Mutating a minibinder against a cyanobacterial SWIM-type domain-containing protein

The target is a SWIM-type domain-containing protein from Cyanophyceae.

Target sequence: MSNNYFFSVRAAERITSKKVKRVSLWRNGAVLVHFKDGKINTVDPLDFQRDFVDFRQQKSREILLRRITKTLYACKSAVHEKVYSVVVEPDGLRCNCKDWEIQLEEELQRPCCKHCYAVLRDLGCSSLQDYLKMPF

Starting binder: SKFLIAIVIAMLAWYQPELPDNPKVIEAASLFKDFRKDGMKDEKLLQKIYNILEDVGDEANDN

Predicted starting complex, target first:
């Protein structure tokens, strides 16, 4: 019963550059990647942590923004019509997209979706941590 | 709720100039004007506005 959102097949495929059948967690914390060719490799959990951030930072470059107020952005991808909101708060950024909501539901410490990363860049920050250290 | 209000504002701010002839956008904008006029208290009306606008786009999650 692994946490599929963080340790996902798609993440493993990006990390390993191979087609992945499934990902499983061992009781010692090791992550096993089962490839479609039948091979199995251990992958460092830190690689998944880096991928989670890197992938969303990369995808954030596809996000169009309109700043409505000092604290409110409208966000959308160039290829989809759906518009999301990012609200800039003293303790973080909040978005109504499914990725942000799932990160919150999975109890990730500080949810940050691709829309949030796009807003952080517009604010002059490279990370949520940079934002939280700024004087207000 | 304040967050739902922010979502609707963001949607309308984008959709009205980009999709001015979309009947859902026109209806939602009219209802939001009524919502504001009535003091922004009618949560059922707010939810209705959001539901109308939610159908305008699609959603992707690559995780």
């Amino acid at each position: 019963m692994s946490n599929n959102y963080f340790f996902s097949v798609r993440a493993a495929e990006r990390i390993t550059s191979k087609k992945v059948k499934r990902v499983s967690l061992w009781r010692n914390g090791a992550v096993l990647v089962h490839f479609k060719d039948g091979k199995i490799n251990t992958v460092d959990p830190l690689d998944f942590q880096r991928d989670f951030v890197d992938f969303r930072q990369q995808k954030s470059r596809e996000i169009l923004l309109r700043r409505i107020t000092k604290t409110l952005y409208a966000c959308k991808s160039a290829v989809h019509e759906k518009v999301y909101s990012v609200v800039v708060e003293p303790d973080g950024l909040r978005c109504n997209c499914k990725d942000w909501e799932i990160q919150l539901e999975e109890e990730l410490q500080r949810p940050c979706c691709k829309h949030c990363y796009a807003v952080l860049r517009d604010l002059g920050c490279s990370s949520l941590q940079d934002y939280l250290k700024m004087p207000f | 709720s304040k967050f739902l209000i922010a979502i609707v504002i963001a949607m309308l701010a984008w959709y009205q100039p980009e999709l001015p002839d979309n009947p859902k956008v026109i209806e939602a904008a009219s209802l939001f004007k009524d919502f504001r006029k009535d003091g922004m208290k009618d949560e059922k009306l707010l939810q209705k506005i959001y539901n109308i606008l939610e159908d305008v786009g699609d959603e992707a999650n690559d995780n």

Every structure here is computed rather than measured, so read each effect on binding as a prediction.

1. Problem: Does E59W make the starting design a weaker binder? Solution: No, predicted binding is essentially unchanged. In a binder loop, Glu59 rests against target Lys98 and hydrogen-bonds to its backbone, whereas tryptophan finds no lasting partner. That interaction therefore seems dispensable. The starting design is kept.

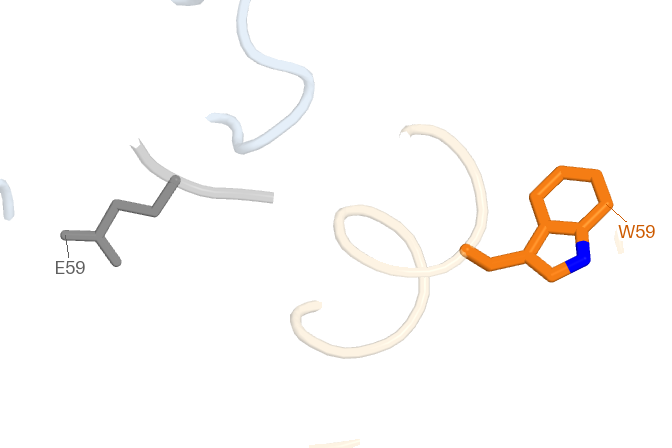
E59W, with the old binder overlaid on the new pose, the old side chain gray and the new one orange; target residues, blue in close-ups, are too distant to appear. Here and below, any dashes link polar atoms that lie close in one sampled model; the text counts only contacts that most of the models share.

2. Problem: Explain what F3D does to binding. Solution: It impairs predicted binding. Phe3, in the binder's first helix, packs against target Val87, Arg94, Cys95 and Asn96. Aspartate trades all this for a salt bridge to that arginine. A charge pair probably cannot replace the surface that the aromatic ring buries, and Phe3 stays.

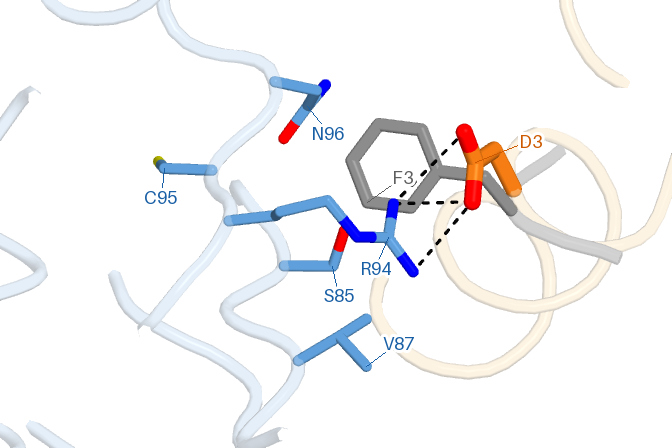
F3D with target Ser85, Val87, Arg94, Cys95 and Asn96.

3. Problem: Explain whether I9M/G57Y gains or loses affinity compared with the best design so far. Solution: It loses predicted affinity. In the binder's first helix, Ile9 touches target Ile68 and Leu72, while methionine keeps only Leu72. Binder loop residue Gly57 grazes target Glu81 and Lys82, and tyrosine packs against both. The backbone of binder Ala13 also gains a hydrogen bond to target Arg66. Lost hydrophobic packing or added loop bulk may outweigh these gains. Neither mutation is kept.

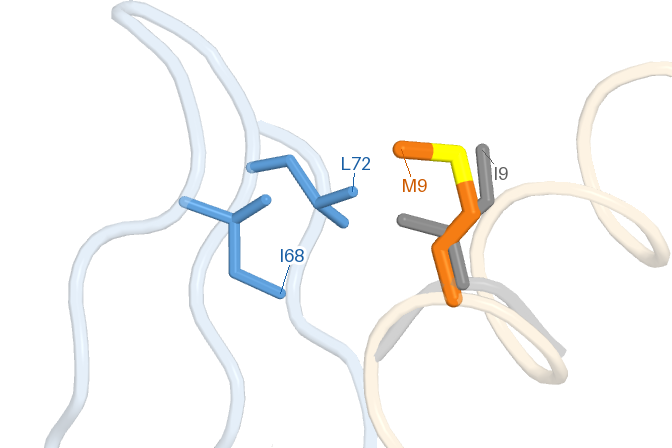
I9M with target Ile68 and Leu72.

4. Problem: State how M11E/E59Q alters the interaction with the target. Solution: The predicted interaction is greatly diminished. Beforehand, Met11 in the binder's first helix brushes target Val83, and binder Glu59 contacts target Lys98. The variant cannot be placed reliably, so its contacts explain nothing. A charge on this largely hydrophobic helix might be costly, but neither mutation is isolated. Both are dropped.

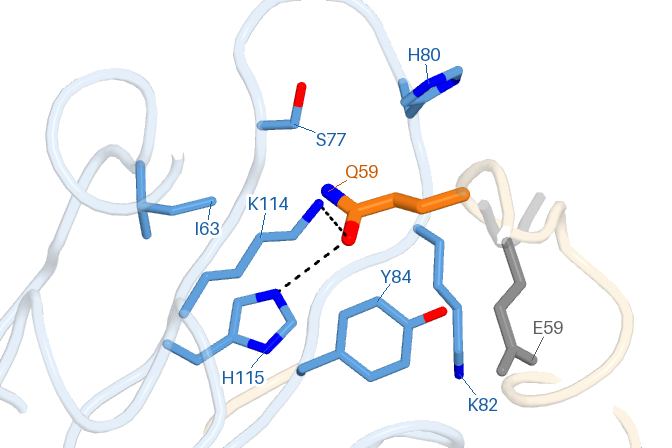
E59Q with target residues including His80, Lys82, Tyr84 and Lys114.

5. Problem: Does G57Y/D62F weaken binding? Solution: Yes, binding is predicted to be weaker. In the binder's terminal loop, Tyr57 again lies against target Glu81 and Lys82, which glycine only skims. Binder Asp62 lightly touches target Phe55, and its aromatic replacement has no stable contact. The tyrosine shared with trial 3 suggests that bulk at position 57 is unwelcome, without proving it. The starting design remains.

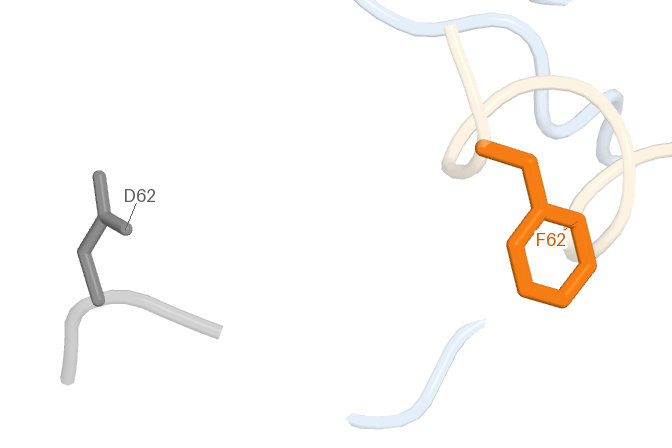
D62F, with the old binder overlaid on the new pose and no target residue nearby.

6. Problem: Explain what N63Q does to binding. Solution: It leaves modelled binding about the same. The binder's last residue, Asn63, touches target Tyr5, and the longer glutamine lets go. Chain ends are often mobile, which may be why this contact counts for little. The mutation is not kept.

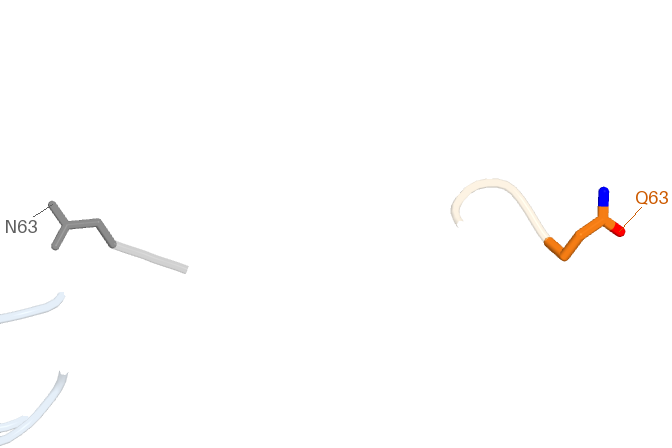
N63Q, with the old binder overlaid on the new pose and no target residue nearby.

7. Problem: Explain whether A13T gains or loses affinity compared with the best design so far. Solution: It gains predicted affinity. At this position in the binder's first helix, alanine and threonine both sit against target Ile68, so no new partner explains the gain. The larger, branched threonine may fit that hydrophobic side chain more snugly. A13T is carried forward.

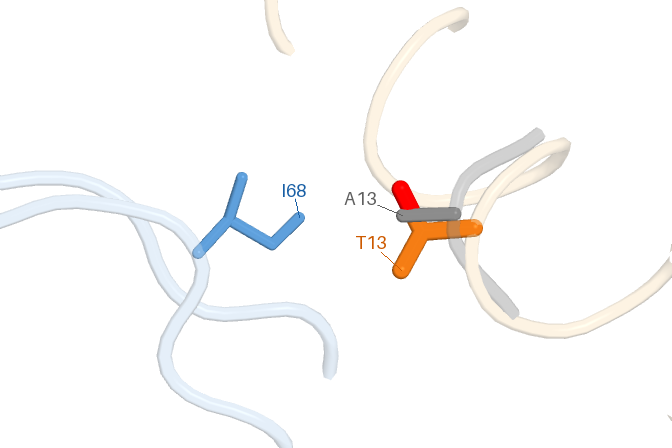
A13T with target Ile68.

8. Problem: State how W14F/N63D alters the interaction with the target. Solution: The computed interaction is greatly diminished. Trp14, in the binder's first helix, spans target strand residues Leu64, Leu65, Arg66, Ala74, Cys75, Lys76 and Val83. Phenylalanine no longer reaches Leu65. At the binder's end, aspartate loses Asn63's packing on target Tyr5 and its hydrogen bond to that residue's backbone. Binder Thr13 gains packing and a backbone hydrogen bond with target Arg66. Since the Tyr5 contact seems expendable in trial 6, the smaller ring is the likelier cause, although the new charge could contribute. Both mutations are discarded.

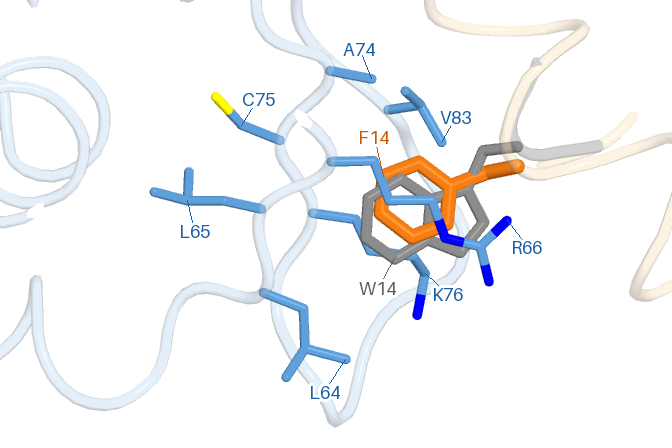
W14F with target Leu64, Leu65, Arg66, Ala74, Cys75, Lys76 and Val83.

9. Problem: Does G57A make this design a weaker binder? Solution: No, it is predicted to be a stronger one. Where the binder's loop glycine only grazes target Glu81 and Lys82, alanine settles against Lys82. In this version of the binder, a methyl group may add packing or restrain the loop while demanding little room. G57A joins A13T.

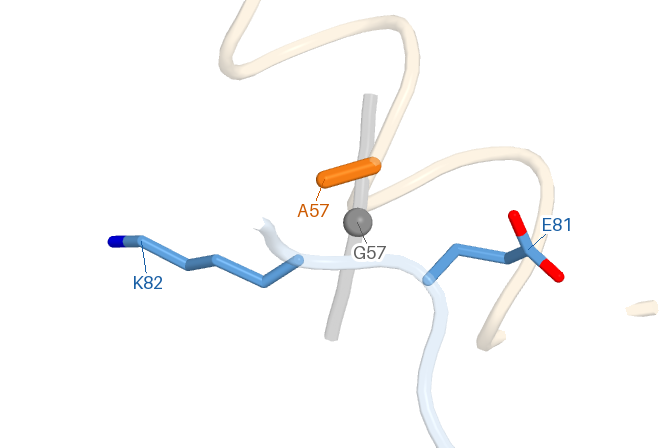
G57A with target Glu81 and Lys82.

10. Problem: Explain what A57L does to binding. Solution: It severely impairs predicted binding. Leucine leans on target Glu81 instead of Lys82, and other loop contacts shift: binder Glu59 picks up target His80 and Tyr84, while binder Ala60 leaves target Glu81. A large side chain may displace the loop, which would also fit the tyrosine variants. Ala57 stays.

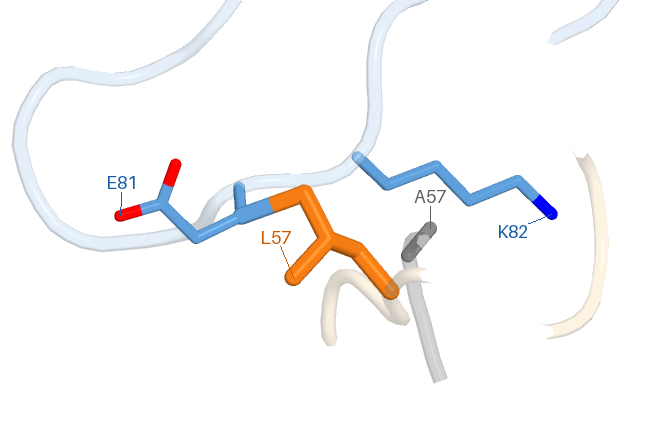
A57L with target Glu81 and Lys82.

11. Problem: Explain whether E54K gains or loses affinity compared with the best design so far. Solution: It is expected to lose affinity. Glu54, in the binder's third helix, forms a salt bridge with target Lys82, whereas lysine makes no lasting contact. The mutation both removes the bridge and brings like charges together, so the cost could come from repulsion even if the bridge is worth little. Glu54 is retained.

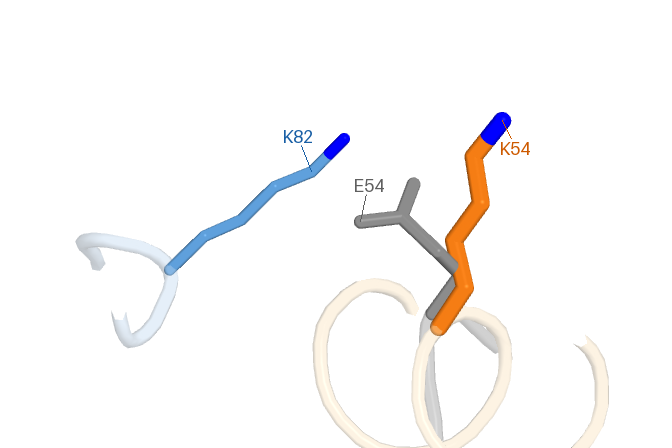
E54K with target Lys82.

12. Problem: State how I7T/N61D alters the interaction with the target. Solution: The predicted interaction is enhanced. In the binder's first helix, Ile7 touches target Asn96. Threonine keeps that contact and adds packing and a hydrogen bond with target Ser85. In the binder's loop, aspartate gives up Asn61's hydrogen bond to the backbone of target Glu81. Binder Tyr15 exchanges its hydrogen bond to that backbone for one to the backbone of target Val83, and binder Ala60 leaves Glu81. A hydroxyl plausibly suits the polar patch facing position 7, but neither mutation can be credited alone. Both are carried forward.

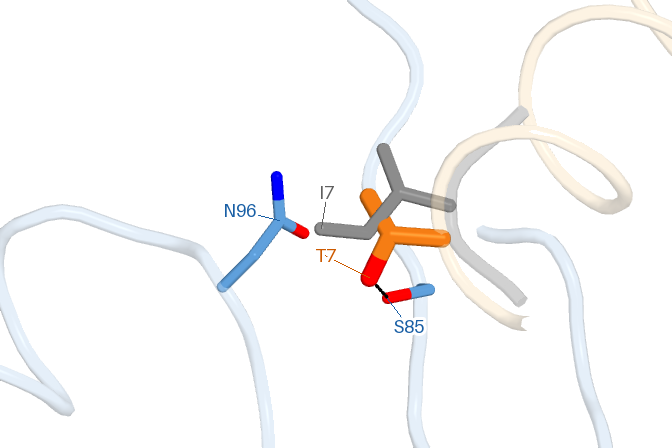
I7T with target Ser85 and Asn96.

13. Problem: Does D21G weaken binding? Solution: No, computed binding is about the same. Neither aspartate nor glycine at this binder loop position holds on to the target. Elsewhere, binder Met11 meets target Val83, while target Glu81 gains a backbone hydrogen bond from binder Tyr15 and packs against binder Ala60 in place of Ala57. These shifts bring no apparent net benefit, and Asp21 stays.

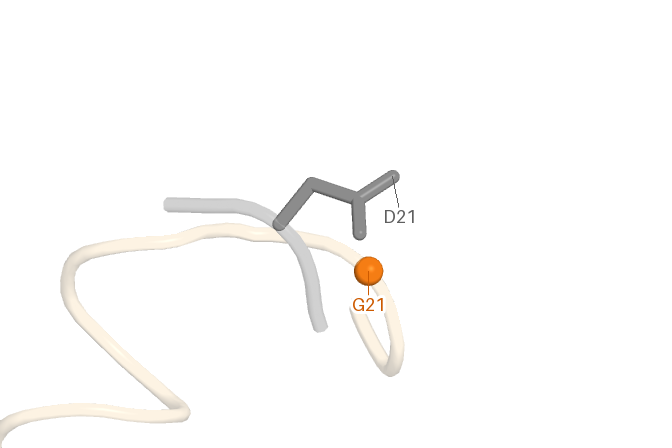
D21G, with no target residue close enough to show.

14. Problem: Explain what D62S does to binding. Solution: It leaves predicted binding essentially unchanged. The binder's loop residue Asp62 lies near the target's Glu62, also negative. Serine removes that pairing and finds no partner, while contacts around target Glu81 and Val83 shift as in trial 13. The repulsion is probably mild, perhaps screened by water. D62S is not adopted.

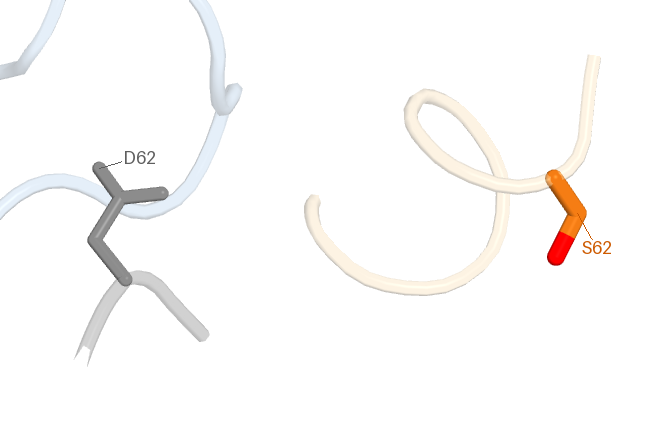
D62S, with the old binder overlaid on the new pose and no target residue nearby.

15. Problem: Explain whether E54A gains or loses affinity compared with the best design so far. Solution: Neither; predicted affinity is roughly conserved. Alanine only brushes target Lys82, giving up the salt bridge of binder Glu54. The bridge thus appears optional, and the loss in trial 11 more likely reflects the added positive charge. The design keeps Glu54.

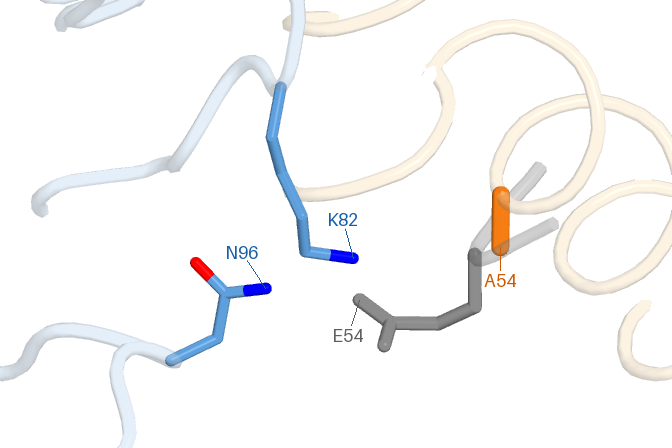
E54A with target Lys82 and Asn96.

16. Problem: State how A57G alters the interaction with the target. Solution: It leaves the modelled interaction about the same. Binder Ala57 now packs against target Glu81 and Lys82, which glycine hardly reaches. However, binder Glu54 gains packing on Lys82, and binder Asp58 touches and hydrogen-bonds to target His80. These contacts may compensate, and the advantage of alanine in trial 9 seems to depend on the surrounding sequence. Ala57 remains.

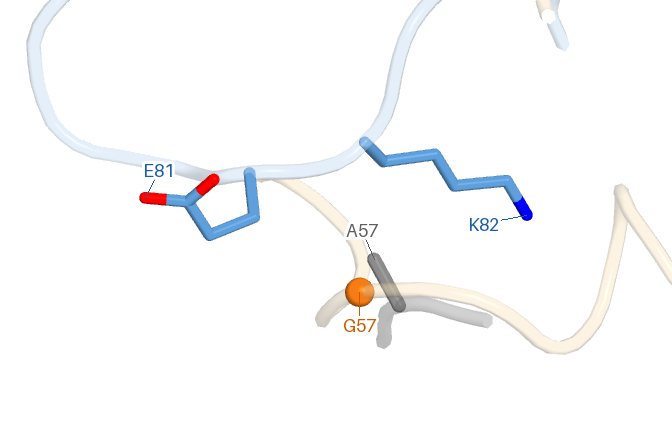
A57G with target Glu81 and Lys82.

17. Problem: Does E18D/Y50K make this design a weaker binder? Solution: Yes, it is predicted to be weaker. In the binder's first helix, aspartate preserves Glu18's salt bridge to target Arg66. In its third helix, Tyr50 and the replacing lysine both just graze target Asn96. The contacts do not explain the loss; a strained bridge or poorer packing within the binder is possible. Neither mutation is kept.

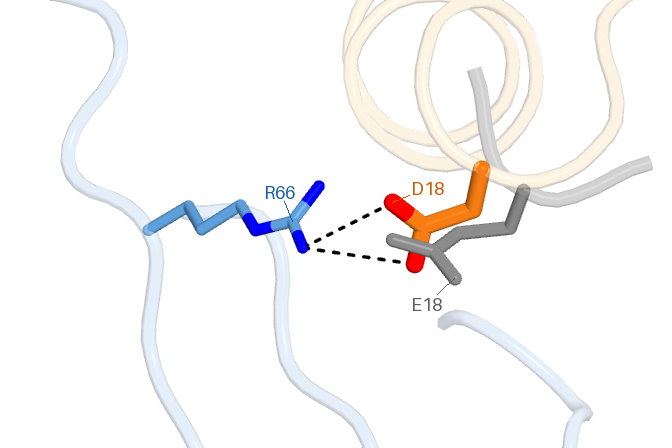
E18D with target Arg66.

18. Problem: Explain what D62N does to binding. Solution: It leaves expected binding about the same. Asparagine removes the binder's negative charge near target Glu62 and makes no persistent contact. The shifts of trial 13 recur, and binder Thr7 loses its packing on target Asn96. As with serine, neutralizing this position seems to offer little. Asp62 stays.

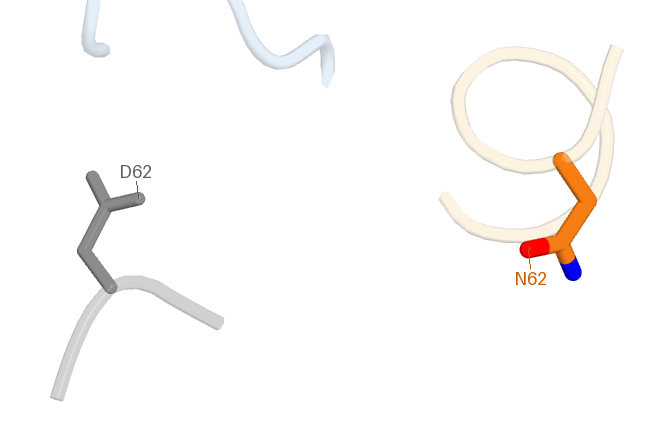
D62N, with the old binder overlaid on the new pose and no target residue nearby.

The best design overall comes from trial 12 and carries I7T/A13T/G57A/N61D. It is predicted to bind far better than the starting design, with a confidently modelled interface.

Final binder: SKFLIATVIAMLTWYQPELPDNPKVIEAASLFKDFRKDGMKDEKLLQKIYNILEDVADEADDN

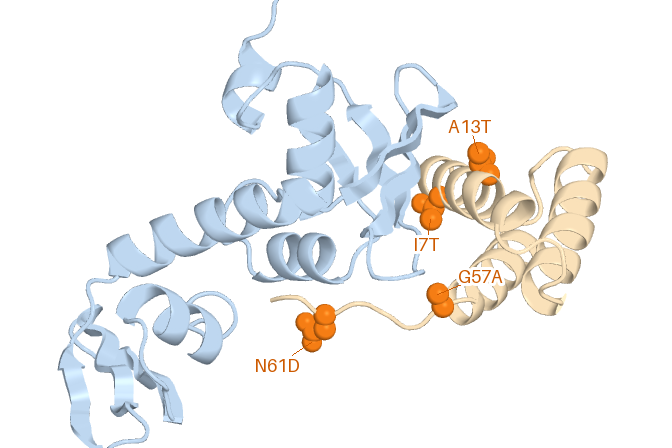
The final complex, with the target pale blue, the binder pale orange and the side chains that differ from the start as orange spheres.

The predictions favor a binder whose first helix lays large aromatic side chains across the target's strands: Phe3 against target Val87 and Arg94, and Trp14 over the patch including target Leu65, Ala74 and Val83. Binder Ala6, Ile9 and Ala10 supply nonpolar packing between them. Threonine is preferred to alanine at binder position 13, beside target Ile68, and threonine at position 7, facing target Ser85, is favored together with N61D. Binder Tyr15 hydrogen-bonds to the backbone of target Val83 and binder Glu18 pairs with target Arg66, though neither is tested alone.

Near target Glu81 and Lys82, the predictions favor a small residue at binder position 57 and glutamate or alanine at 54, so avoid bulk at the former and positive charge at the latter. They also argue against trading Phe3 for a salt bridge and, less certainly, against shrinking Trp14 or putting a negative charge at position 11. The single mutations tried at binder positions 21, 59, 62 and 63 make little predicted difference.